# Interface mutations in a minibinder against an NADPH-dependent FMN reductase-like protein

The target is the NADPH-dependent FMN reductase-like domain-containing protein from Alkalihalobacillus.

Target sequence: MSYQITIIEVPTKEPSLGCIHTALKSQLDKFGDIISSVSVKDFSNIRKETKALQAIDKANLVVLLFEAKERPYKEMKDFLNDLDKSIFKGKMILPAIIGGTRVHASVIEFSLKPVLISLATTELIPTIYVMDETKKSPYPCERKESEHEIKEYLFSILKKHIPITYYI

Starting minibinder sequence: MSESTEEKIEELAELLEKINEKEVKVELKGDKYVFYIPSINTSTEIMKKEFDELLKIAEELAE

This is the structural model for those sequences.
Amino acid sequence: MSYQITIIEVPTKEPSLGCIHTALKSQLDKFGDIISSVSVKDFSNIRKETKALQAIDKANLVVLLFEAKERPYKEMKDFLNDLDKSIFKGKMILPAIIGGTRVHASVIEFSLKPVLISLATTELIPTIYVMDETKKSPYPCERKESEHEIKEYLFSILKKHIPITYYI
Amino acid sequence: MSESTEEKIEELAELLEKINEKEVKVELKGDKYVFYIPSINTSTEIMKKEFDELLKIAEELAE
């Protein structure tokens, strides 16, 4: 009886975003069990695709994680458009956009909405956006500070969508 | 009232239609731009003061 989470991501090589990735995954793991974290590119390999599809099938929540930039956005959009949309049936979908600006996140979310609505999902959760902390401060991203911000974000968004029995 | 503002709104709507591959309507209501996709009844708002950044991002995404 655990809340199960699969993460589908467009990986980033940006070092400044590594702390955000780690903090987000750490906080998600406190809400449920992360079954798998897969790349959109894994779906071009038959063996990796089979494992990824099994992870999605088992999940209650699918997190779509990508950077607020043209290429990661287009990779995620193309992935979603090419996929058998029935695989998300009965799943909660959480778009998680990292980096960029607030306007970036708004445009990207608006532009993905048509694709996300077509996924026949049970529920589309409001997008979580996590700003690149290096643009706010001259200091490197500190894991504890990022975790606190992400925890508050996740709690405020997910508490309305995850049954209380998974918290306890 | 500026004609260059209307031209920018038309350019933005064209870019958003290219990105979404659906009809997009853009209206200026007070200090906000409202973007609307009729076919899925979805809208969002962005502050008028953010327009230049918005247009730049839409150009990037449409490429």
């Amino acid at each position: 009886m655990s809340y199960q989470i699969t993460i589908i991501e467009v990986p980033t090589k940006e070092p400044s975003l590594g702390c955000i990735h780690t903090a987000l995954k750490s906080q998600l793991d406190k809400f449920g069990d992360i079954i798998s974290s897969v790349s959109v590119k894994d779906f071009s390999n038959i063996r990796k695709e089979t494992k990824a599809l099994q992870a999605i099938d088992k999940a209650n929540l699918v997190v779509l994680l990508f950077e607020a930039k043209e290429r990661p956005y287009k990779e995620m959009k193309d992935f979603l458009n090419d996929l058998d949309k029935s695989i998300f049936k009965g799943k909660m979908i959480l778009p998680a956009i990292i980096g960029g600006t607030r306007v970036h996140a708004s445009v990207i979310e608006f532009s993905l909405k048509p694709v996300l609505i077509s996924l026949a999902t049970t529920e589309l959760i409001p997008t979580i956006y996590v700003m690149d902390e290096t643009k706010k401060s001259p200091y490197p991203c500190e894991r504890k500070e990022s975790e606190h911000e992400i925890k508050e974000y996740l709690f405020s968004i997910l508490k309305k969508h995850i049954p209380i029995t998974y918290y306890i | 009232m500026s004609e260059s503002t209307e031209e920018k709104i038309e350019e933005l709507a064209e870019l958003l239609e290219k990105i979404n591959e659906k009809e997009v309507k853009v209206e200026l209501k007070g200090d906000k731009y409202v973007f609307y996709i009729p076919s899925i009844n979805t809208s969002t708002e962005i502050m008028k003061k953010e327009f230049d950044e918005l247009l730049k991002i839409a150009e990037e995404l449409a490429e």

All structures and effects on binding described here are computed, not measured.

## K22R/E50V

The K22R/E50V candidate ranks lower than the starting design. Originally, binder Lys22 reaches from a loop to target Pro114, and Glu50 in binder helix 2 rests against target Val103. The mutant cannot be placed reliably on the target, so the effect of the broader arginine cannot be separated from that of replacing an acid with a short, branched side chain. The starting design remains the current lead.

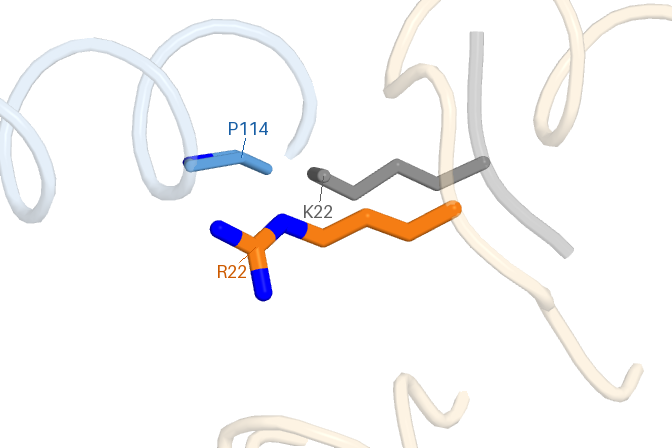
K22R near target Pro114, with the old side chain in gray, the new one in orange and the target in blue. Here and below, any dashes link polar atoms that lie close in one sampled model; the discussion ignores those that don't recur across predictions.

## E53Y

E53Y is disfavored by the calculation and is dropped. Glu53, in binder helix 2, hydrogen-bonds to target Thr101 and lies against target Val103. A rigid aromatic ring may be unable to reproduce that arrangement, although the modelled complex is too uncertain to show where the tyrosine goes.

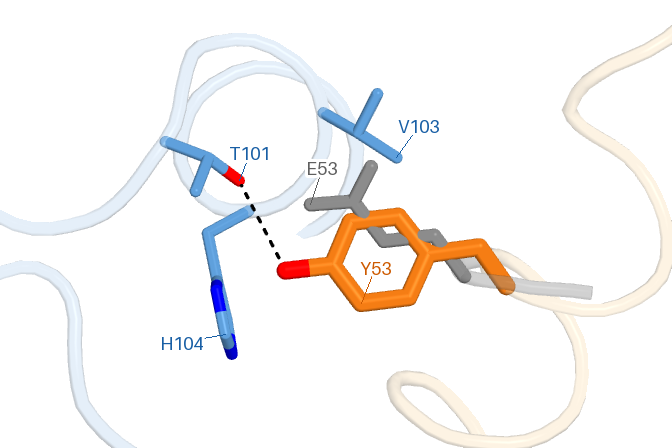
E53Y with target Thr101, Val103 and His104.

## V24W

V24W is predicted to be severely damaging and is discarded. The binder's loop residue Val24 makes a nonpolar contact with target Phe110, and no dependable binding mode emerges with tryptophan in its place. Both side chains are hydrophobic, which suggests that the difficulty is the size or shape of the indole ring.

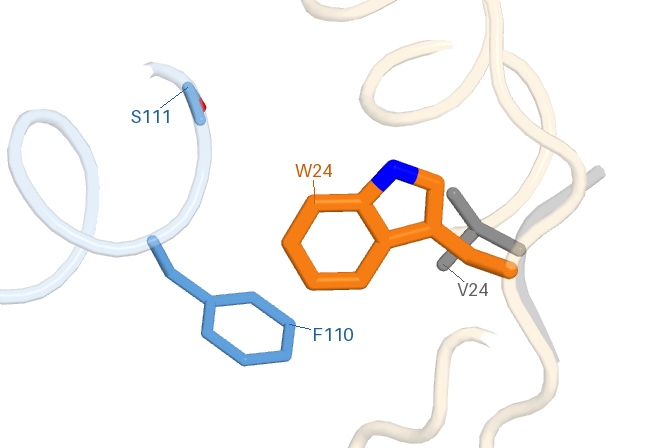
V24W beside target Phe110 and Ser111.

## T44N

T44N is predicted to boost binding and gives a new lead. In binder strand 3, Thr44 leans on target Phe110. Asparagine retains this contact and adds a hydrogen bond to the backbone of target Ser106, plausibly because its amide reaches farther than the threonine hydroxyl. Elsewhere, binder Ile46 meets target Val103 and binder Glu50 forms a salt bridge with target Arg102, so the benefit may extend beyond the mutated site.

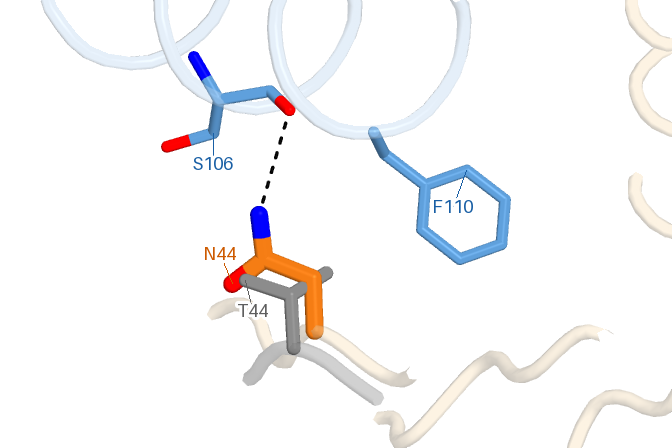
T44N with target Ser106 and Phe110.

## N20L/I37A

N20L/I37A ranks higher than the current lead, and both mutations are carried forward alongside T44N. Asn20, in binder helix 1, only grazes target Lys77, Phe110, Ser111 and Pro114, whereas leucine settles against the last three. In binder strand 2, shortening Ile37 to alanine gives up packing on target Phe110 and Pro114, leaving a faint contact with the ring. Target Phe110 also gains binder Thr42 as a partner and loses Asn44, while binder Leu54 parts from target Val107.

Leucine suits this largely nonpolar patch and may take over the role of the isoleucine. Neither mutation is tested alone, so the gain belongs to the pair.

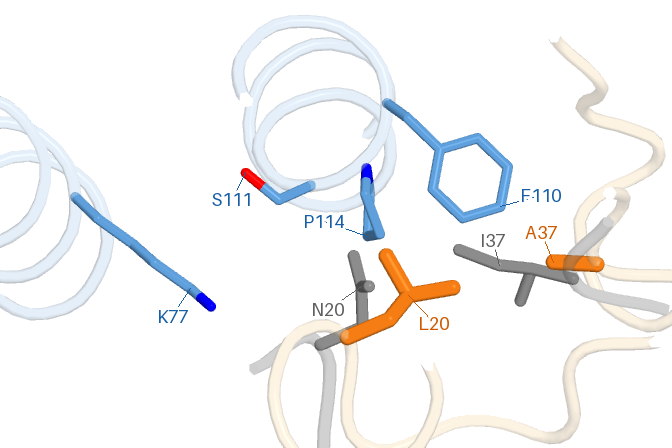
N20L/I37A with target Lys77, Phe110, Ser111 and Pro114.

## E53M

The predicted effect of E53M is negative, and the binder keeps Glu53. Methionine preserves the packing against target Val103 but loses the hydrogen bond to target Thr101, and binder Lys22 no longer rests on target Pro114. A thioether is a much poorer hydrogen-bond acceptor than a carboxylate, so the missing polar contact may account for part of the decline in this background.

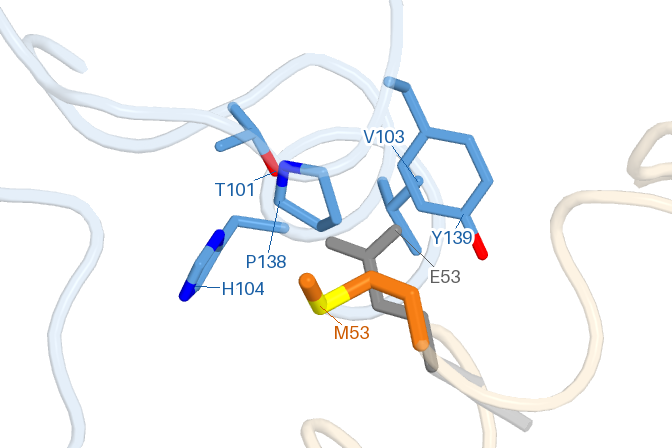
E53M among target Thr101, Val103, His104, Pro138 and Tyr139.

## N44T/E60R

N44T/E60R is predicted to diminish binding, and neither mutation is kept. Restoring binder Thr44 trades the hydrogen bond to the target's Ser106 backbone for contact with target Phe110. In binder helix 2, Glu60 only skirts target Glu70, Lys74 and His104, while arginine packs against Glu70. The backbone hydrogen bond between binder Glu63 and target Lys74 disappears. The earlier gain from T44N makes the reversion a likely contributor, but the effect of arginine itself is unresolved.

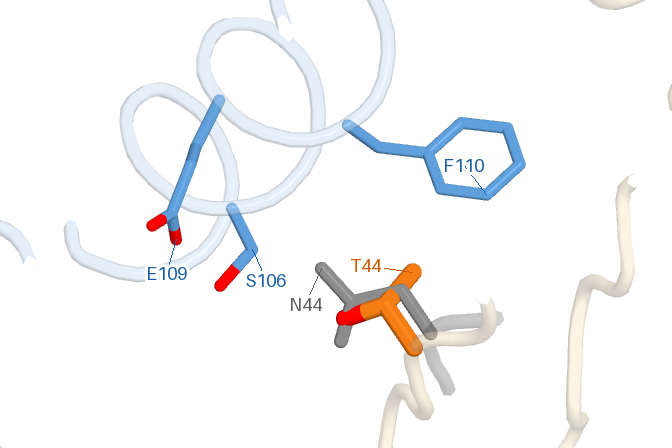
N44T with target Ser106, Glu109 and Phe110.

## L54A

The calculation favors L54A, which joins N20L/I37A/T44N in the current lead. Leu54 in binder helix 2 sits against target Val103, whereas alanine scarcely reaches Val103 or Val107. Contacts form elsewhere: binder Phe35 meets target Val107, binder Asn44 regains target Phe110, and binder Glu45 makes a backbone hydrogen bond to target Ser106. Binder Leu61, however, loses target Val107. One interpretation is that removing bulk from the helix lets the binder's strands seat more closely on the target.

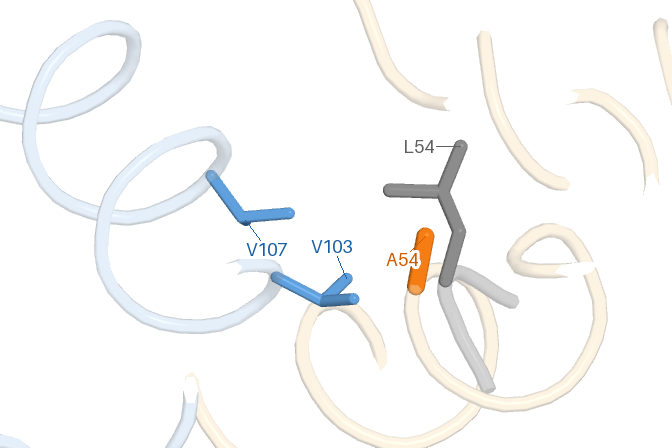
L54A opposite target Val103 and Val107.

## K22R

On its own, K22R ranks far lower than the current lead and is rejected. Binder Lys22 now has only marginal contact with target Pro114, and the arginine variant yields no trustworthy complex. The contacts do not explain so large an effect from a mutation that conserves charge.

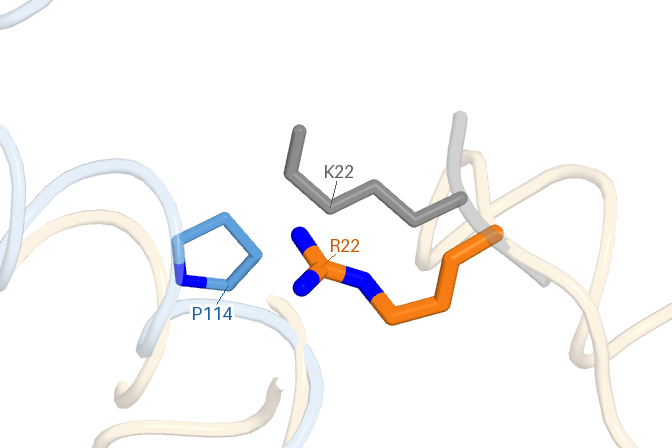
K22R overlaid on the current lead's pose, near target Pro114.

## A54T

A54T is disfavored, so alanine stays at binder position 54. Like alanine, threonine only brushes target Val103 and Val107, but the contact between binder Phe35 and target Val107 is lost. That contact appeared when leucine was trimmed away, which supports the idea that a very small residue here leaves room for other side chains to pack.

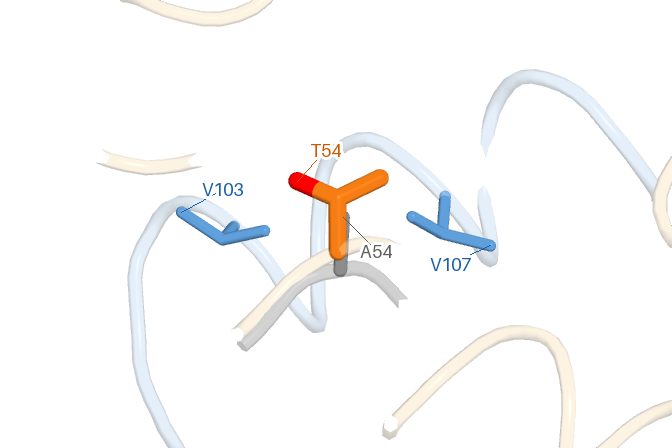
A54T with target Val103 and Val107.

## V24Q/E53L

The predicted effect of V24Q/E53L is strongly negative, and the current lead stands. Glutamine puts a polar amide where binder Val24 meets target Phe110, while leucine removes the carboxylate with which binder Glu53 bonds to target Thr101 beside Val103. Either mismatch could matter, but the candidate's placement is uncertain and the loss cannot be apportioned.

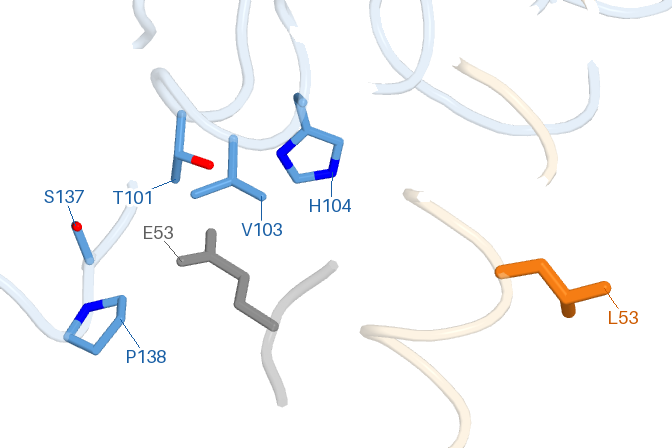
E53L superimposed on the current lead's pose, with target Thr101, Val103, His104, Ser137 and Pro138.

## K49E

K49E is predicted to be tolerated, ranking about level with the current lead, and is not adopted. Neither lysine nor glutamate at this position in binder helix 2 keeps a persistent contact with the target, which is probably why reversing the charge matters so little.

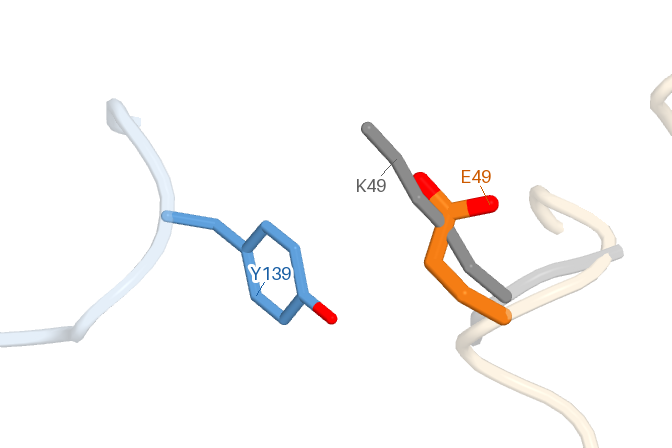
K49E shown with target Tyr139.

## F35K/K48Q

F35K/K48Q is strongly disfavored by the calculation and is set aside. Phe35, in binder strand 2, lies against target Val107 and Phe110, while Lys48 in binder helix 2 has no stable partner on the target. The mutant complex is not reliably modelled. Replacing an aromatic ring with a charge in a hydrophobic patch is the more plausible cause, though K48Q is not tested separately.

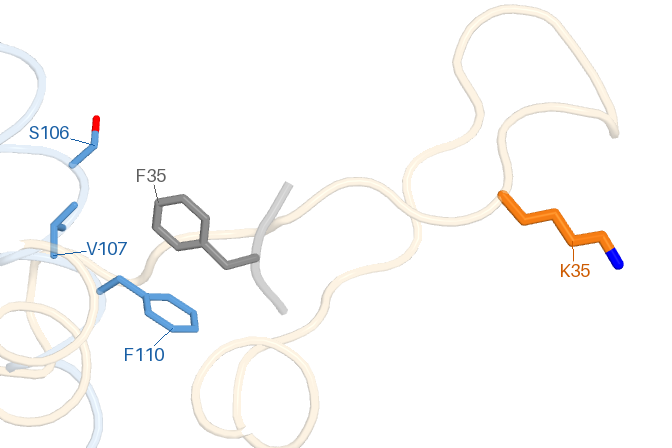
F35K overlaid on the current lead's pose, with target Ser106, Val107 and Phe110.

## E53Y in the N20L/I37A/T44N/L54A background

E53Y again ranks lower, and binder Glu53 is retained. This time the tyrosine can be located: it lies against target Thr101, Val103 and His104 and hydrogen-bonds to His104, but lacks glutamate's bond to Thr101. A wider set of contacts therefore need not improve the prediction, and this site may suit a flexible carboxylate better than a bulky ring.

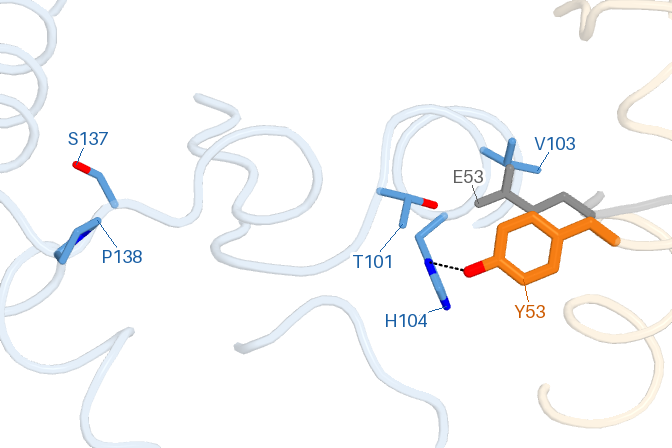
E53Y among target Thr101, Val103, His104, Ser137 and Pro138.

## E60K

E60K is predicted to be advantageous and is added to the current lead. Binder Glu60 makes only glancing contact with target Glu70, which carries the same charge. Lysine packs against Glu70 and makes a backbone hydrogen bond to target Lys74, while binder Asn44 gains a further hydrogen bond to target Ser106. Better charge complementarity is a reasonable explanation, although no salt bridge is seen. The similarly charged arginine appeared only together with N44T, which may have masked any benefit.

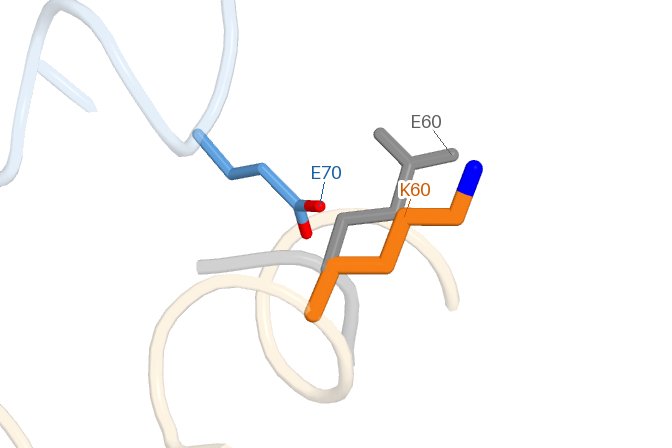
E60K next to target Glu70.

## E50D/E53M

E50D/E53M ranks about the same as the current lead and does not replace it. Binder Asp50 and Met53 both touch target Val103, as the glutamates did, but the hydrogen bond to target Thr101 is gone, as is the newly gained bond from binder Asn44 to target Ser106. Since E53M alone was disfavored earlier, either E50D or the intervening mutations may offset its cost, in a way the contacts do not reveal. The Thr101 bond thus appears dispensable in some settings.

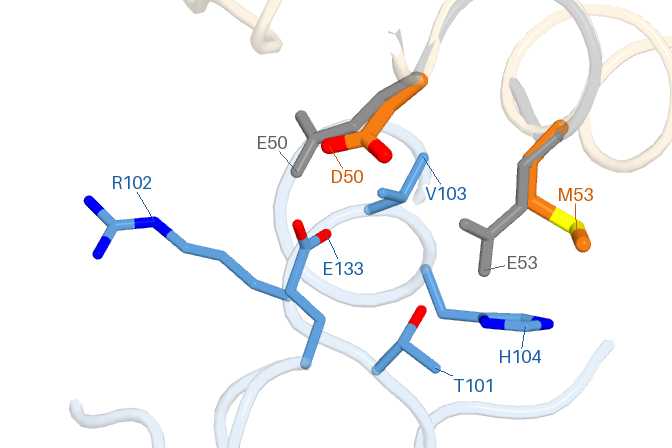
E50D/E53M with target Thr101, Arg102, Val103, His104 and Glu133.

## I57V/L61K

I57V/L61K is predicted to diminish binding sharply and is not carried forward. In binder helix 2, Ile57 covers target Val103, His104 and Val107, and Leu61 fits against target Glu70, Tyr73 and Ile108. No convincing pose is found for the mutant. Valine offers less nonpolar surface, and lysine could bring a charge against target Tyr73 and Ile108 that nearby Glu70 fails to compensate. Either or both may be responsible.

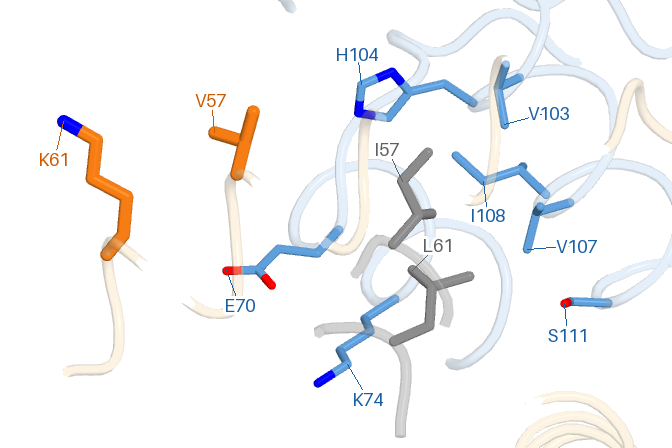
I57V/L61K superimposed on the current lead's pose, with target residues including Glu70, Val103, His104, Val107 and Ile108.

## I19Y

I19Y ranks far below the current lead and is dropped. Ile19, in binder helix 1, contacts target Ser111 and makes a backbone hydrogen bond to target Lys77. Tyrosine could in principle keep a backbone bond, so its long ring may instead crowd the site. The predicted complex is too poorly defined to confirm this.

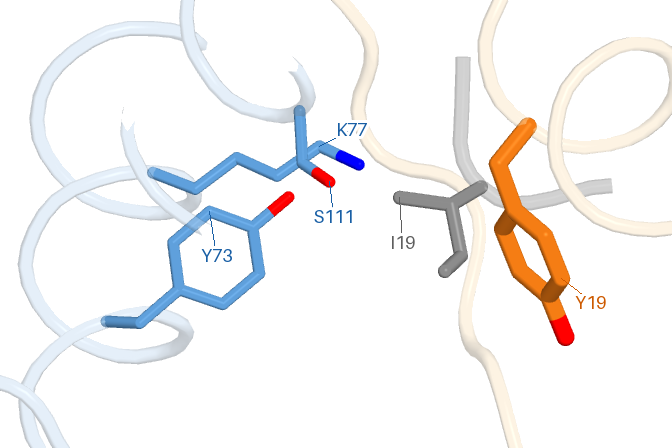
I19Y overlaid on the current lead's pose, with target Tyr73, Lys77 and Ser111.

## T42S/I46V

T42S/I46V is predicted to be highly damaging, leaving the current lead unchanged. Both sites lie in binder strand 3, where Thr42 rests on target Phe110 and Lys113, and Ile46 lightly touches target Val103 and Ser106. Each mutation removes just one carbon, yet the candidate has no reliable binding mode. Weaker packing at position 42 or serine's lower preference for strands could contribute, but the contacts do not account for the size of the drop.

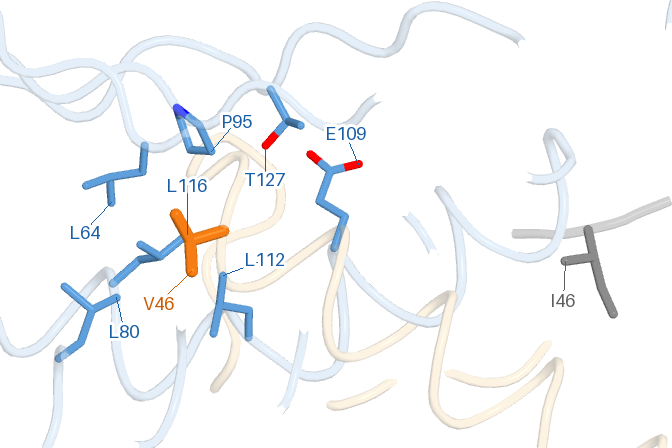
I46V placed on the current lead's pose, with target residues including Glu109, Leu112 and Leu116.

## N20L/I37A/T44N/L54A/E60K

The best design overall carries N20L/I37A/T44N/L54A/E60K. It ranks far higher than the starting design, and its interface is predicted with confidence.

Final sequence: MSESTEEKIEELAELLEKILEKEVKVELKGDKYVFYAPSINTSNEIMKKEFDEALKIAEKLAE

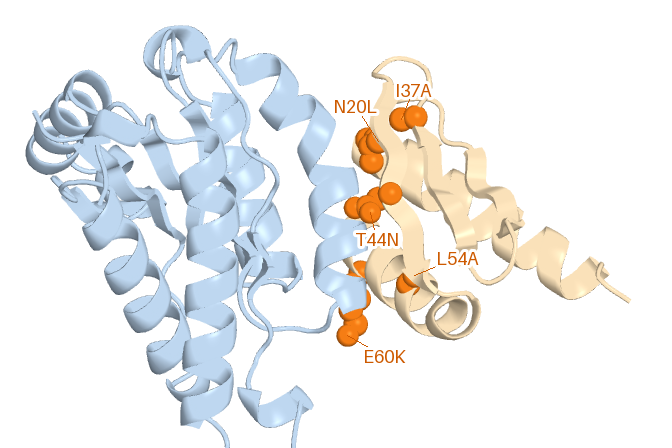
The final complex, with the target in pale blue, the binder in pale orange and the side chains that differ from the start as orange spheres.

## What the predictions favor against this target

The predictions favor a closely fitted, mostly nonpolar surface around target Phe110, supplied by binder Leu16, Leu20, Val24, Phe35, Ala37 and Thr42. Binder Leu20 and Ile40 extend this surface over target Pro114, and binder Ile19 adjoins target Ser111. Leucine at position 20 and alanine at 37 are supported as a pair. In binder helix 2, the aliphatic Ile57 and Leu61 cover a neighboring patch that includes target Tyr73, Val103, Val107 and Ile108, while position 54 does best with the small alanine.

Polar residues are favored where they have a specific partner. Binder Asn44 hydrogen-bonds to target Ser106 and, in the final model, Glu109, and binder Lys60 places a positive charge beside target Glu70. Glutamate, bonded to target Thr101, is the best-supported choice at binder position 53, although methionine is tolerated together with E50D. Binder position 49 accepts either charge.

The calculations argue against large aromatic residues at binder positions 19, 24 and 53, and against arginine at 22. With less certainty, because the mutations came in pairs, they also discourage a polar residue at 24, lysine at 35 or 61, and shorter side chains at 42, 46 and 57.